The target was a polymerase beta nucleotidyltransferase domain-containing protein.

Target sequence: MTSNFISVETIMEKITPIFEKYPINKAILFGSYAKGDATINSDVDLYIDTNGKLRGLDFVGLLEILVNTLEMDIDLIDKSHIEQDSLIMQEIENGGMVIYEKSKDYSKDN

Starting antibody Fv, numbered sequentially along each chain (H: for heavy, L: for light, no prefix for the target): VH: QVQLQESGPGLVKPSQTLSLTCSFSGFSLSDVASALGWIRQPSGKGLEWLAHILGDRILHYNPSLKSRLTISKDTSKNQVSLKITSVTAADTAVYFCAHREITGGAIGYWGQGTLVTVSS VL: DIQMTQSTSSLSASVGDRVTITCRASQSIDGALNWYQQKPGKAVKLLIYYTDDLQSGVPSRFSGSGSGTDYTLTISSLQQEDFATYFCQQTDSTPVTFGQGTKLEIK

The two are predicted to dock like this:
């Protein structure tokens, strides 16, 4: 566990160039960092929407890049891994902060 | 656009270290979306993933072989290398350099392959 | 680890035939399944990714289908250049794994 505390602004600044290179439509910060009550031991909780295109080694690789870049423990959850009416989805919807949203002009194949 | 070329020793004696080099063009390893790595195929058998570099410095190894594998890069030469220590006849295979795209986890580009034979 | 099984190691067919090659995963891979073509002396070629998405430059006679654990590659009218070995690959979970291959031979 890395024992750092960083601002949401710093999180957004560091992740944006990474997420631009990945098939990520949207990312939402949730948990203690989104609520503003994070401590030195808090994980960074991230929900991402990849439209199902980030799996296996590529998902693990993204997590590792984020950990190395932020120097924080990260809980990374893909939209496809959670139920629409789950308690965690409710937390994301009620208290989450959109920190990344991809430009719509990057559609490639049909 | 993306081109990959393997270079290897052809013949290696048992217990020695096998060294392979992949020269590449058409992408940058500093791009966090690019992965370059190694896959091998023993004669008449299936494909086995060995290792890759994701972006600049994230290294992944096949767990069953991890203690014997080292993947490294030389950015100035656009090269990625693989070393396999303590080789045996089971390491005889065609070795492919492989570029993996993030979308779908698919290997979009492969080298032609280089045969390595481990023989006394 | 997820095992990928291609139950047929060799298949004989004639030019013009419709050919189906199957691949089974040891657990559900939710469509994260790719197909490759391998010919001796040539680079391996990606045909299909995500079950049924055709890679750019691949002829439309190639198609994929499946869900859960069971997947197929279909060649609708076999051409002389299609005699090759075909591999499936799952990318749902680490480690990424391949099927053993199906060699398509001229009858």
């Amino acid at each position: 566990m890395t024992s750092n505390f960083i601002s949401v602004e710093t999180i957004m600044e560091k992740i944006t160039p990474i997420f631009e290179k990945y098939p990520i439509n949207k990312a939402i910060l949730f948990g203690s960092y989104a609520k503003g009550d994070a401590t030195i031991n808090s994980d960074v909780d991230l929900y991402i929407d990849t439209n199902g295109k980030l799996r296996g080694l590529d998902f693990v690789g993204l997590l590792e890049i984020l950990v190395n870049t932020l120097e924080m423990d990260i809980d990374l959850i893909d939209k496809s891994h959670i139920e629409q009416d789950s308690l965690i989805m409710q937390e994301i919807e009620n208290g989450g902060m959109v920190i990344y949203e991809k430009s719509k002009d990057y559609s490639k194949d049909n | 656009q993306v081109q990959l070329q393997e270079s290897g020793p052809g013949l290696v004696k048992p217990s020695q270290t096998l060294s392979l080099t992949c020269s590449f063009s058409g992408f940058s390893l500093s791009d966090v979306a690019s992965a370059l790595g190694w896959i091998r195929q023993p004669s008449g058998k299936g494909l086995e993933w060995l290792a890759h570099i994701l972006g600049d410095r994230i290294l992944h190894y096949n767990p069953s072989l991890k203690s014997r594998l080292t993947i490294s890069k030389d950015t100035s030469k656009n090269q990625v290398s693989l070393k396999i220590t303590s080789v045996t006849a089971a390491d005889t295979a065609v070795y492919f350099c492989a570029h993996r795209e993030i979308t779908g986890g698919a290997i979009g580009y492969w080298g032609q392959g280089t045969l390595v034979t481990v023989s006394s | 680890d997820i095992q990928m099984t291609q139950s047929t190691s060799s298949l004989s067919a004639s030019v013009g035939d419709r050919v189906t090659i199957t691949c089974r995963a040891s657990q559900s891979i939710d469509g994260a399944l790719n197909w490759y073509q391998q010919k001796p002396g040539k680079a391996v070629k990606l045909l299909i990714y995500y079950t049924d998405d055709l890679q750019s430059g691949v002829p439309s006679r190639f198609s994929g289908s499946g869900s859960g654990t069971d997947y197929t590659l279909t060649i609708s009218s076999l051409q002389q250049e299609d005699f090759a070995t075909y591999f499936c690959q799952q990318t749902d979970s680490t480690p990424v794994t391949f099927g053993q291959g199906t060699k398509l031979e001229i009858k």

Every structure and every effect on binding described here was computed rather than measured.

## Design 1

The combination of H:V32P, H:R100M and L:D30S was expected to reduce affinity relative to the starting design. In CDR-H1, proline kept the backbone hydrogen bond to Y22 but gave up valine's packing against I18, K21 and I65. The two neutral replacements each removed a salt bridge, H:R100 to D58 and L:D30 to R55, and neither made a steady contact. Any of these losses could have contributed.

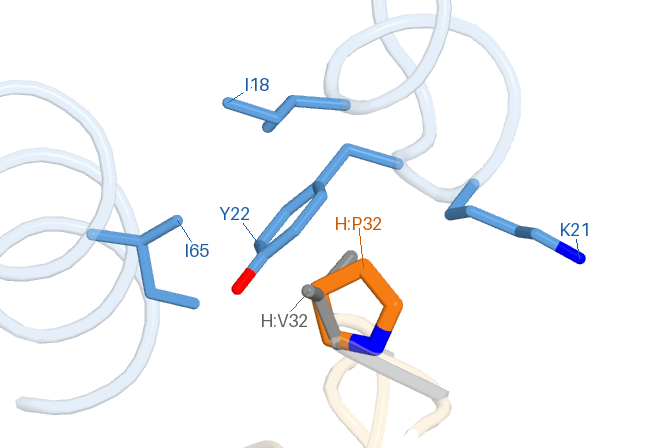
H:V32P beside I18, K21, Y22 and I65, with the old side chain gray, the new one orange and target residues blue. The close-ups each come from a single predicted structure, whose polar contacts are dashed; the discussion ignores those that don't recur across predictions.

## Design 2

H:V32E, H:R100M, H:T103W and L:Y50W were expected to reduce affinity sharply. The complex could not be modelled reliably, so only the old contacts offered clues. Glutamate put a charge where valine had met the nonpolar I18 and I65, and two tryptophans may have crowded the target loop at G52 and K53, where L:Y50 of CDR-L2 had rested.

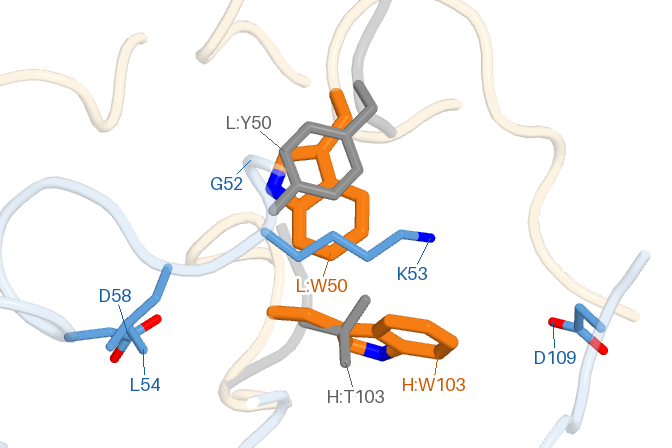
L:Y50W and H:T103W laid onto the earlier pose, near G52, K53, L54 and D58.

## Design 3

With H:L54N, H:I58T and H:G105D, predicted affinity fell far below that of the start, and no dependable pose emerged. In CDR-H2, H:L54 and H:I58 had covered the helix bearing G61, E64 and I65, which polar replacements probably did less well. The new aspartate in CDR-H3 may also have repelled nearby D58.

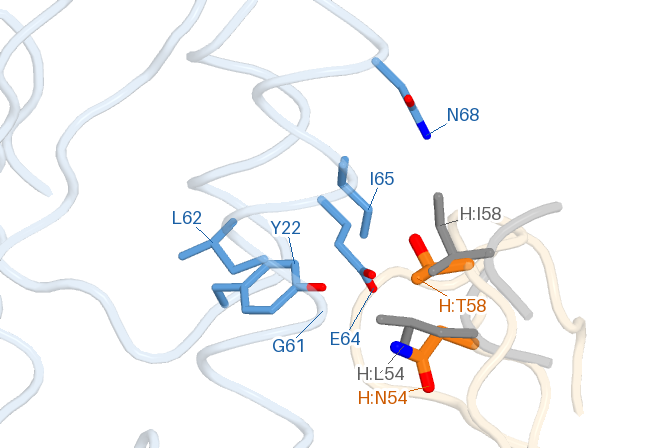
H:I58T and H:L54N superimposed on the earlier pose, with G61, L62, E64 and I65.

## Design 4

Introducing H:L54I, H:I102L and L:D92L was expected to reduce affinity. H:I54 only grazed G61 and I65, while H:L102 kept Y22 but lost P23 and D58, suggesting that branching mattered even between isomers. In CDR-L3, L:L92 lost both the salt bridge to R55 and the backbone hydrogen bond to G56. The start remained the best design so far.

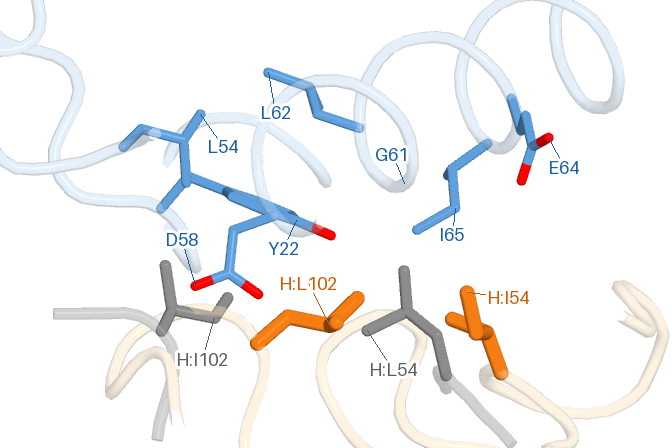
H:I102L and H:L54I with Y22, D58, G61 and I65.

## Design 5

H:L54W, H:R100M, H:T103S and L:A32V together were expected to enhance affinity. Tryptophan retained the packing on G61 and I65, reached D58 and hydrogen-bonded to Y22. In CDR-L1, valine lay against R55 and G56, where alanine had scarcely reached R55. H:S103 traded a faint contact with K53 for one with D58.

The added packing may have outweighed the loss of the H:R100 salt bridge to D58, although no single mutation could be credited. All four were carried forward in the new best design so far.

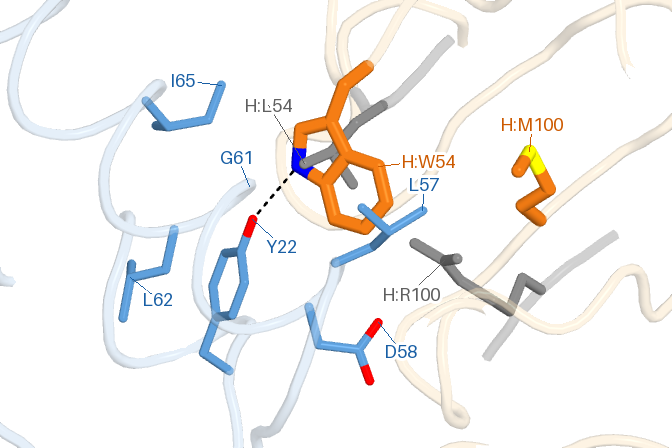
H:L54W and H:R100M with Y22, L57, D58, G61 and I65.

## Design 6

Adding H:G55E, H:I58V, H:G104L and L:Y50F to design 5 was expected to reduce affinity greatly. The pose was uncertain, but phenylalanine lacked the hydroxyl with which L:Y50 had bonded to D58. Leucine may have disturbed the backbone bond from H:G104 to that same aspartate, while valine offered less surface to E64.

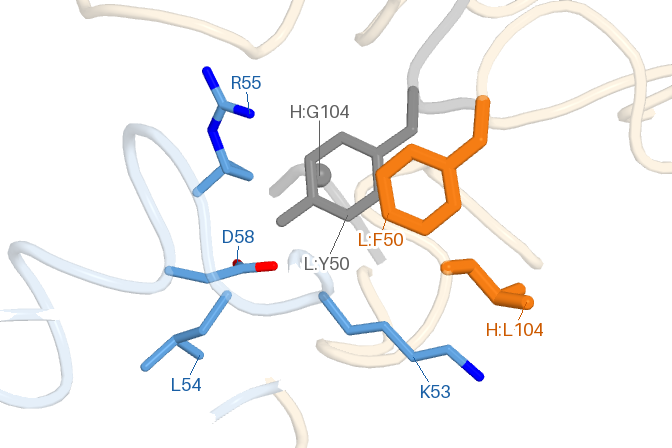
L:Y50F and H:G104L placed on the earlier pose, beside K53, L54, R55 and D58.

## Design 7

For H:R57K, H:G104L, L:D92F and L:S93G, the prediction was a large reduction in affinity. Lysine did not reproduce the hydrogen bond and packing that arginine, with its broader guanidinium group, had made with N68. CDR-H3 lost the backbone bonds from both H:G104 and H:G105 to D58, perhaps because the loop needed glycine's flexibility. The new phenylalanine found little to touch, and L:T94 lost its packing on L57.

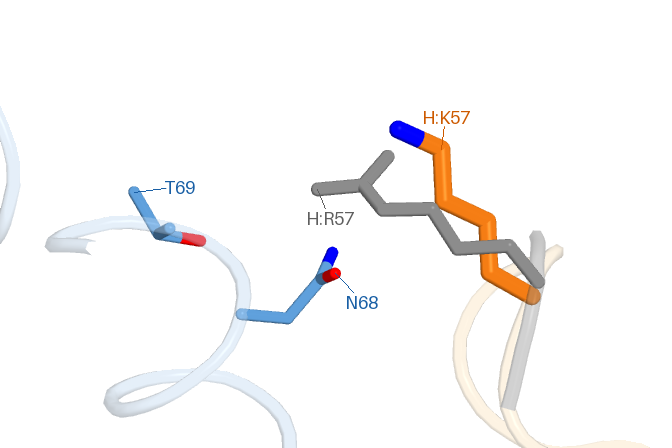
H:R57K next to N68 and T69.

## Design 8

H:A33V, H:I102M and L:Y50H were expected to reduce affinity substantially. Valine preserved alanine's contacts with K21 and Y22, but methionine no longer packed against D58. Histidine, shorter than tyrosine, only brushed K53 and R55 and lost the hydrogen bonds to D58 and the R55 backbone. The bond from H:W54 to Y22 also disappeared, and a new salt bridge from H:D31 to K21 apparently could not compensate.

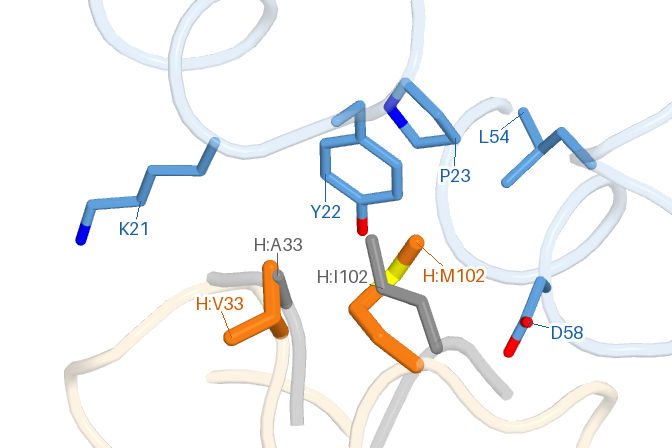
H:I102M and H:A33V with K21, Y22, P23 and D58.

## Design 9

The mutations H:E101D, L:V32L, L:S93T and L:V96A brought a steep drop in expected affinity and left the binding mode unresolved. Only L:V32 had made substantial contact, against R55 and G56, where leucine may have been too long. The other three positions had hardly touched the target, so the contacts explained little.

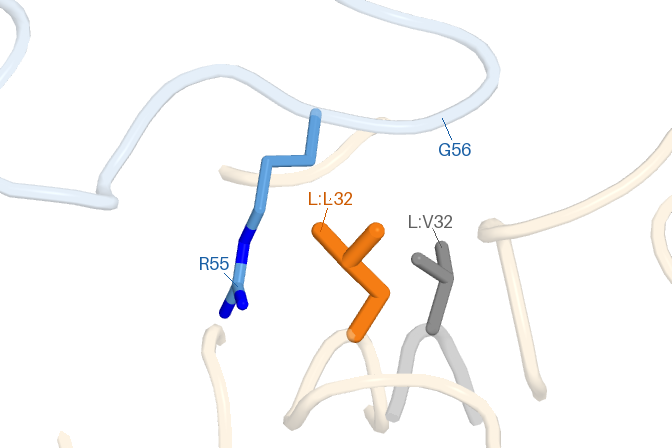
L:V32L beside R55 and G56.

## Design 10

Combining H:S103R, H:G104N and L:D30Y was expected to reduce affinity markedly. There was no trustworthy model of the complex. Larger side chains in CDR-H3 could have prevented its backbone from approaching D58, and tyrosine removed a negative charge near R55.

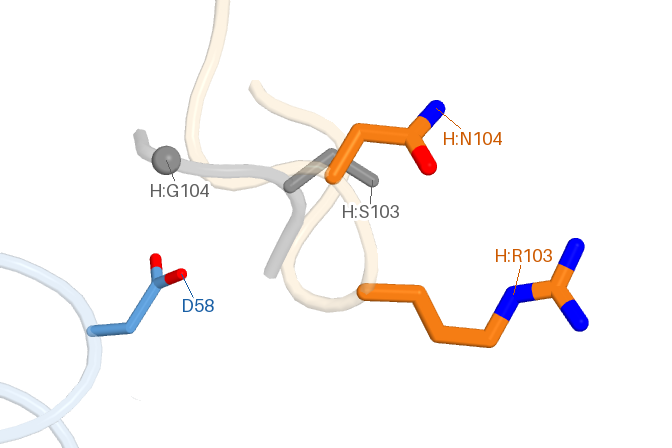
H:S103R and H:G104N overlaid on the earlier pose near D58.

## Design 11

H:G55L, H:I102L, H:G105N and L:G31L were expected to reduce affinity. There were new contacts: H:L55 packed on I65 and N68, and H:N105 met L57 and added a hydrogen bond to D58. However, H:L102 again lost P23 and D58, while Y22 lost its hydrogen bonds with H:V32 and H:W54 and its packing with H:A33. The losses around Y22 plausibly outweighed the gains.

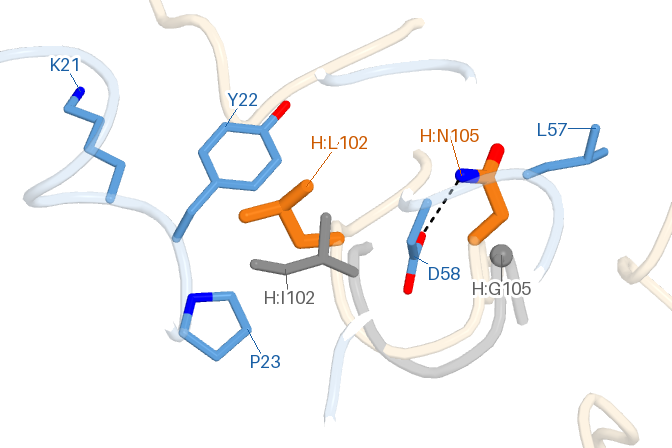
H:I102L and H:G105N with Y22, P23, L57 and D58.

## Design 12

With H:A33K, H:R57Y, L:D92I and L:S93W, affinity was expected to fall a long way, and the antibody could not be placed with confidence. Lysine put a long, positive side chain where alanine had fitted against K21 and Y22, inviting crowding and repulsion. Tyrosine may also have failed to replace the bond from H:R57 to N68.

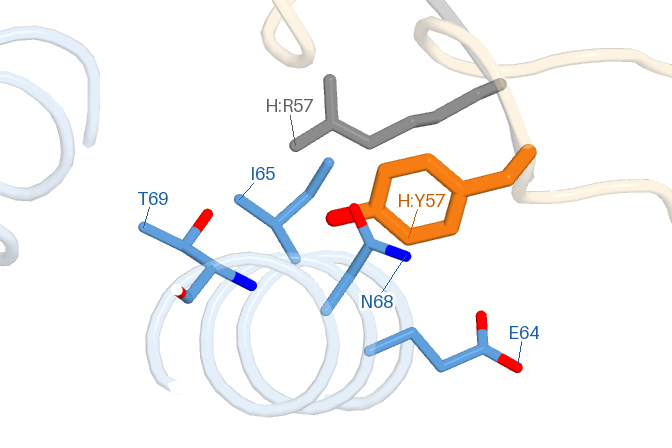
H:R57Y laid onto the earlier pose, with E64, I65, N68 and T69.

## Design 13

H:R57Y, L:G31A and L:S93Y were expected to reduce affinity strongly, again without a reliable pose. This design shared H:R57Y and an aromatic replacement of L:S93 with the previous one. Disruption near N68 and excess bulk near L57 were both plausible, but could not be separated. Design 5 remained the best design so far.

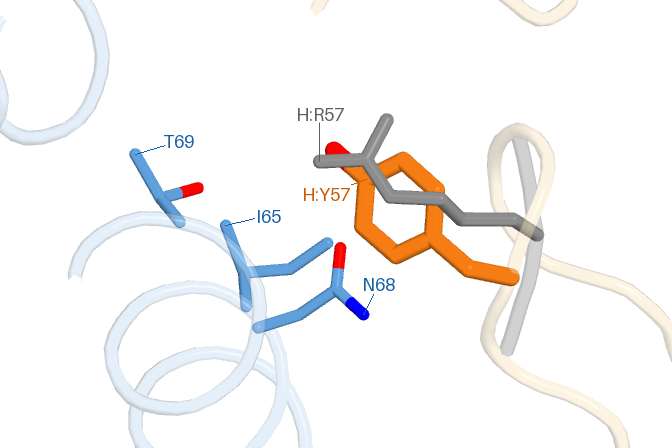
H:R57Y superimposed on the earlier pose beside I65, N68 and T69.

## Design 14

Making H:V32P, H:W54L and L:T94L was expected to enhance affinity. Proline made only light contact with I18, Y22 and I65, and the restored H:L54 kept G61 and I65 while giving up Y22 and D58. L:L94 packed on L57 as threonine had, now pairing two hydrophobic side chains.

Meanwhile, the unchanged H:S103 gained hydrogen bonds to Y22 and the D58 backbone and packed against D58. Removing tryptophan may have let the serine take over these partners, though the three mutations were not tested separately. All were carried forward in the new best design so far.

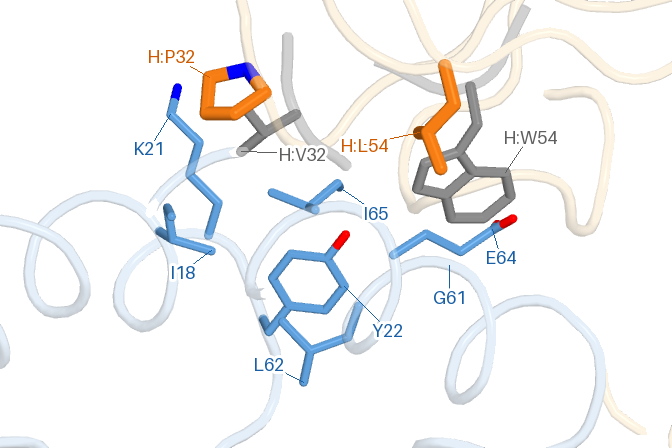
H:W54L and H:V32P with I18, K21, Y22, G61 and I65.

## Design 15

Relative to design 14, H:L54R, H:S103D, L:V32I and L:D92E were expected to reduce affinity severely. No convincing pose was found. Arginine brought a charge to the nonpolar patch at G61 and I65, and aspartate replaced a serine lying directly against the acidic D58, both probably unfavorable pairings.

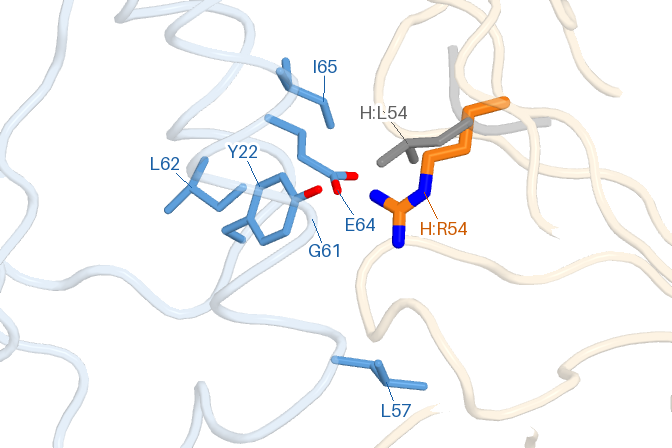
H:L54R among Y22, L57, G61, E64 and I65.

## Design 16

H:A33V, H:I102T and L:D92E were expected to leave affinity about the same. Valine extended its packing to I18 and I65. Threonine, β-branched like isoleucine, kept Y22 and exchanged packing on D58 for a hydrogen bond, while H:S103 shifted its packing from D58 to Y22. L:E92 stayed at the margin of the interface. The changes may have been neutral or may have offset one another, and they were not kept.

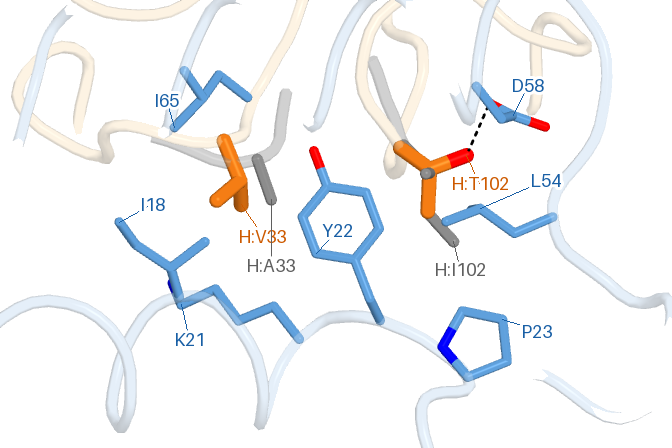
H:A33V and H:I102T with I18, K21, Y22, D58 and I65.

## What the predictions favored

Design 14 was the best overall, with a predicted affinity far above that of the start. It carried H:V32P, H:R100M, H:T103S, L:A32V and L:T94L.

Final sequence: VH: QVQLQESGPGLVKPSQTLSLTCSFSGFSLSDPASALGWIRQPSGKGLEWLAHILGDRILHYNPSLKSRLTISKDTSKNQVSLKITSVTAADTAVYFCAHMEISGGAIGYWGQGTLVTVSS VL: DIQMTQSTSSLSASVGDRVTITCRASQSIDGVLNWYQQKPGKAVKLLIYYTDDLQSGVPSRFSGSGSGTDYTLTISSLQQEDFATYFCQQTDSLPVTFGQGTKLEIK

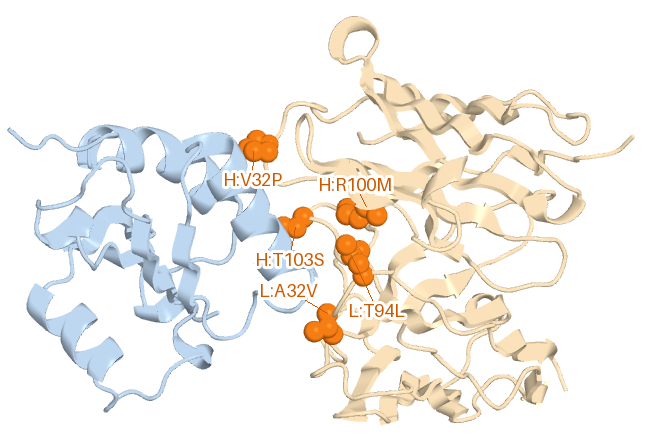
The whole final complex, with the target pale blue, the binder pale orange and side chains that differ from the start as orange spheres.

The predictions favored nonpolar side chains against the target's helices: H:L54 over G61 and I65, H:I58 along E64, I65 and N68, and L:L94 on L57. Compact residues suited H:A33, against K21 and Y22, and L:V32, against R55 and G56. H:H60 added a hydrogen bond to E64, and L:T91 a backbone bond to L57.

Around Y22 and D58, they favored neutral hydrogen-bond donors and a close fit. The small H:S103 bonded to both residues, the H:G105 backbone and L:Y50 hydroxyl engaged D58, and the L:Y50 ring lay against K53 and R55. A β-branched residue in the place of H:I102 kept contact with both Y22 and D58, whereas leucine and methionine lost D58. The starting salt bridges to D58 and R55 were not required.

The predictions disfavored combinations that put charge on the nonpolar patches, added acid near D58, enlarged H:G104, or replaced L:Y50 or H:R57. Because mutations always came in groups, these preferences depended on context: H:V32P and H:R100M both appeared in designs with reduced predicted affinity, and both belonged to the best one.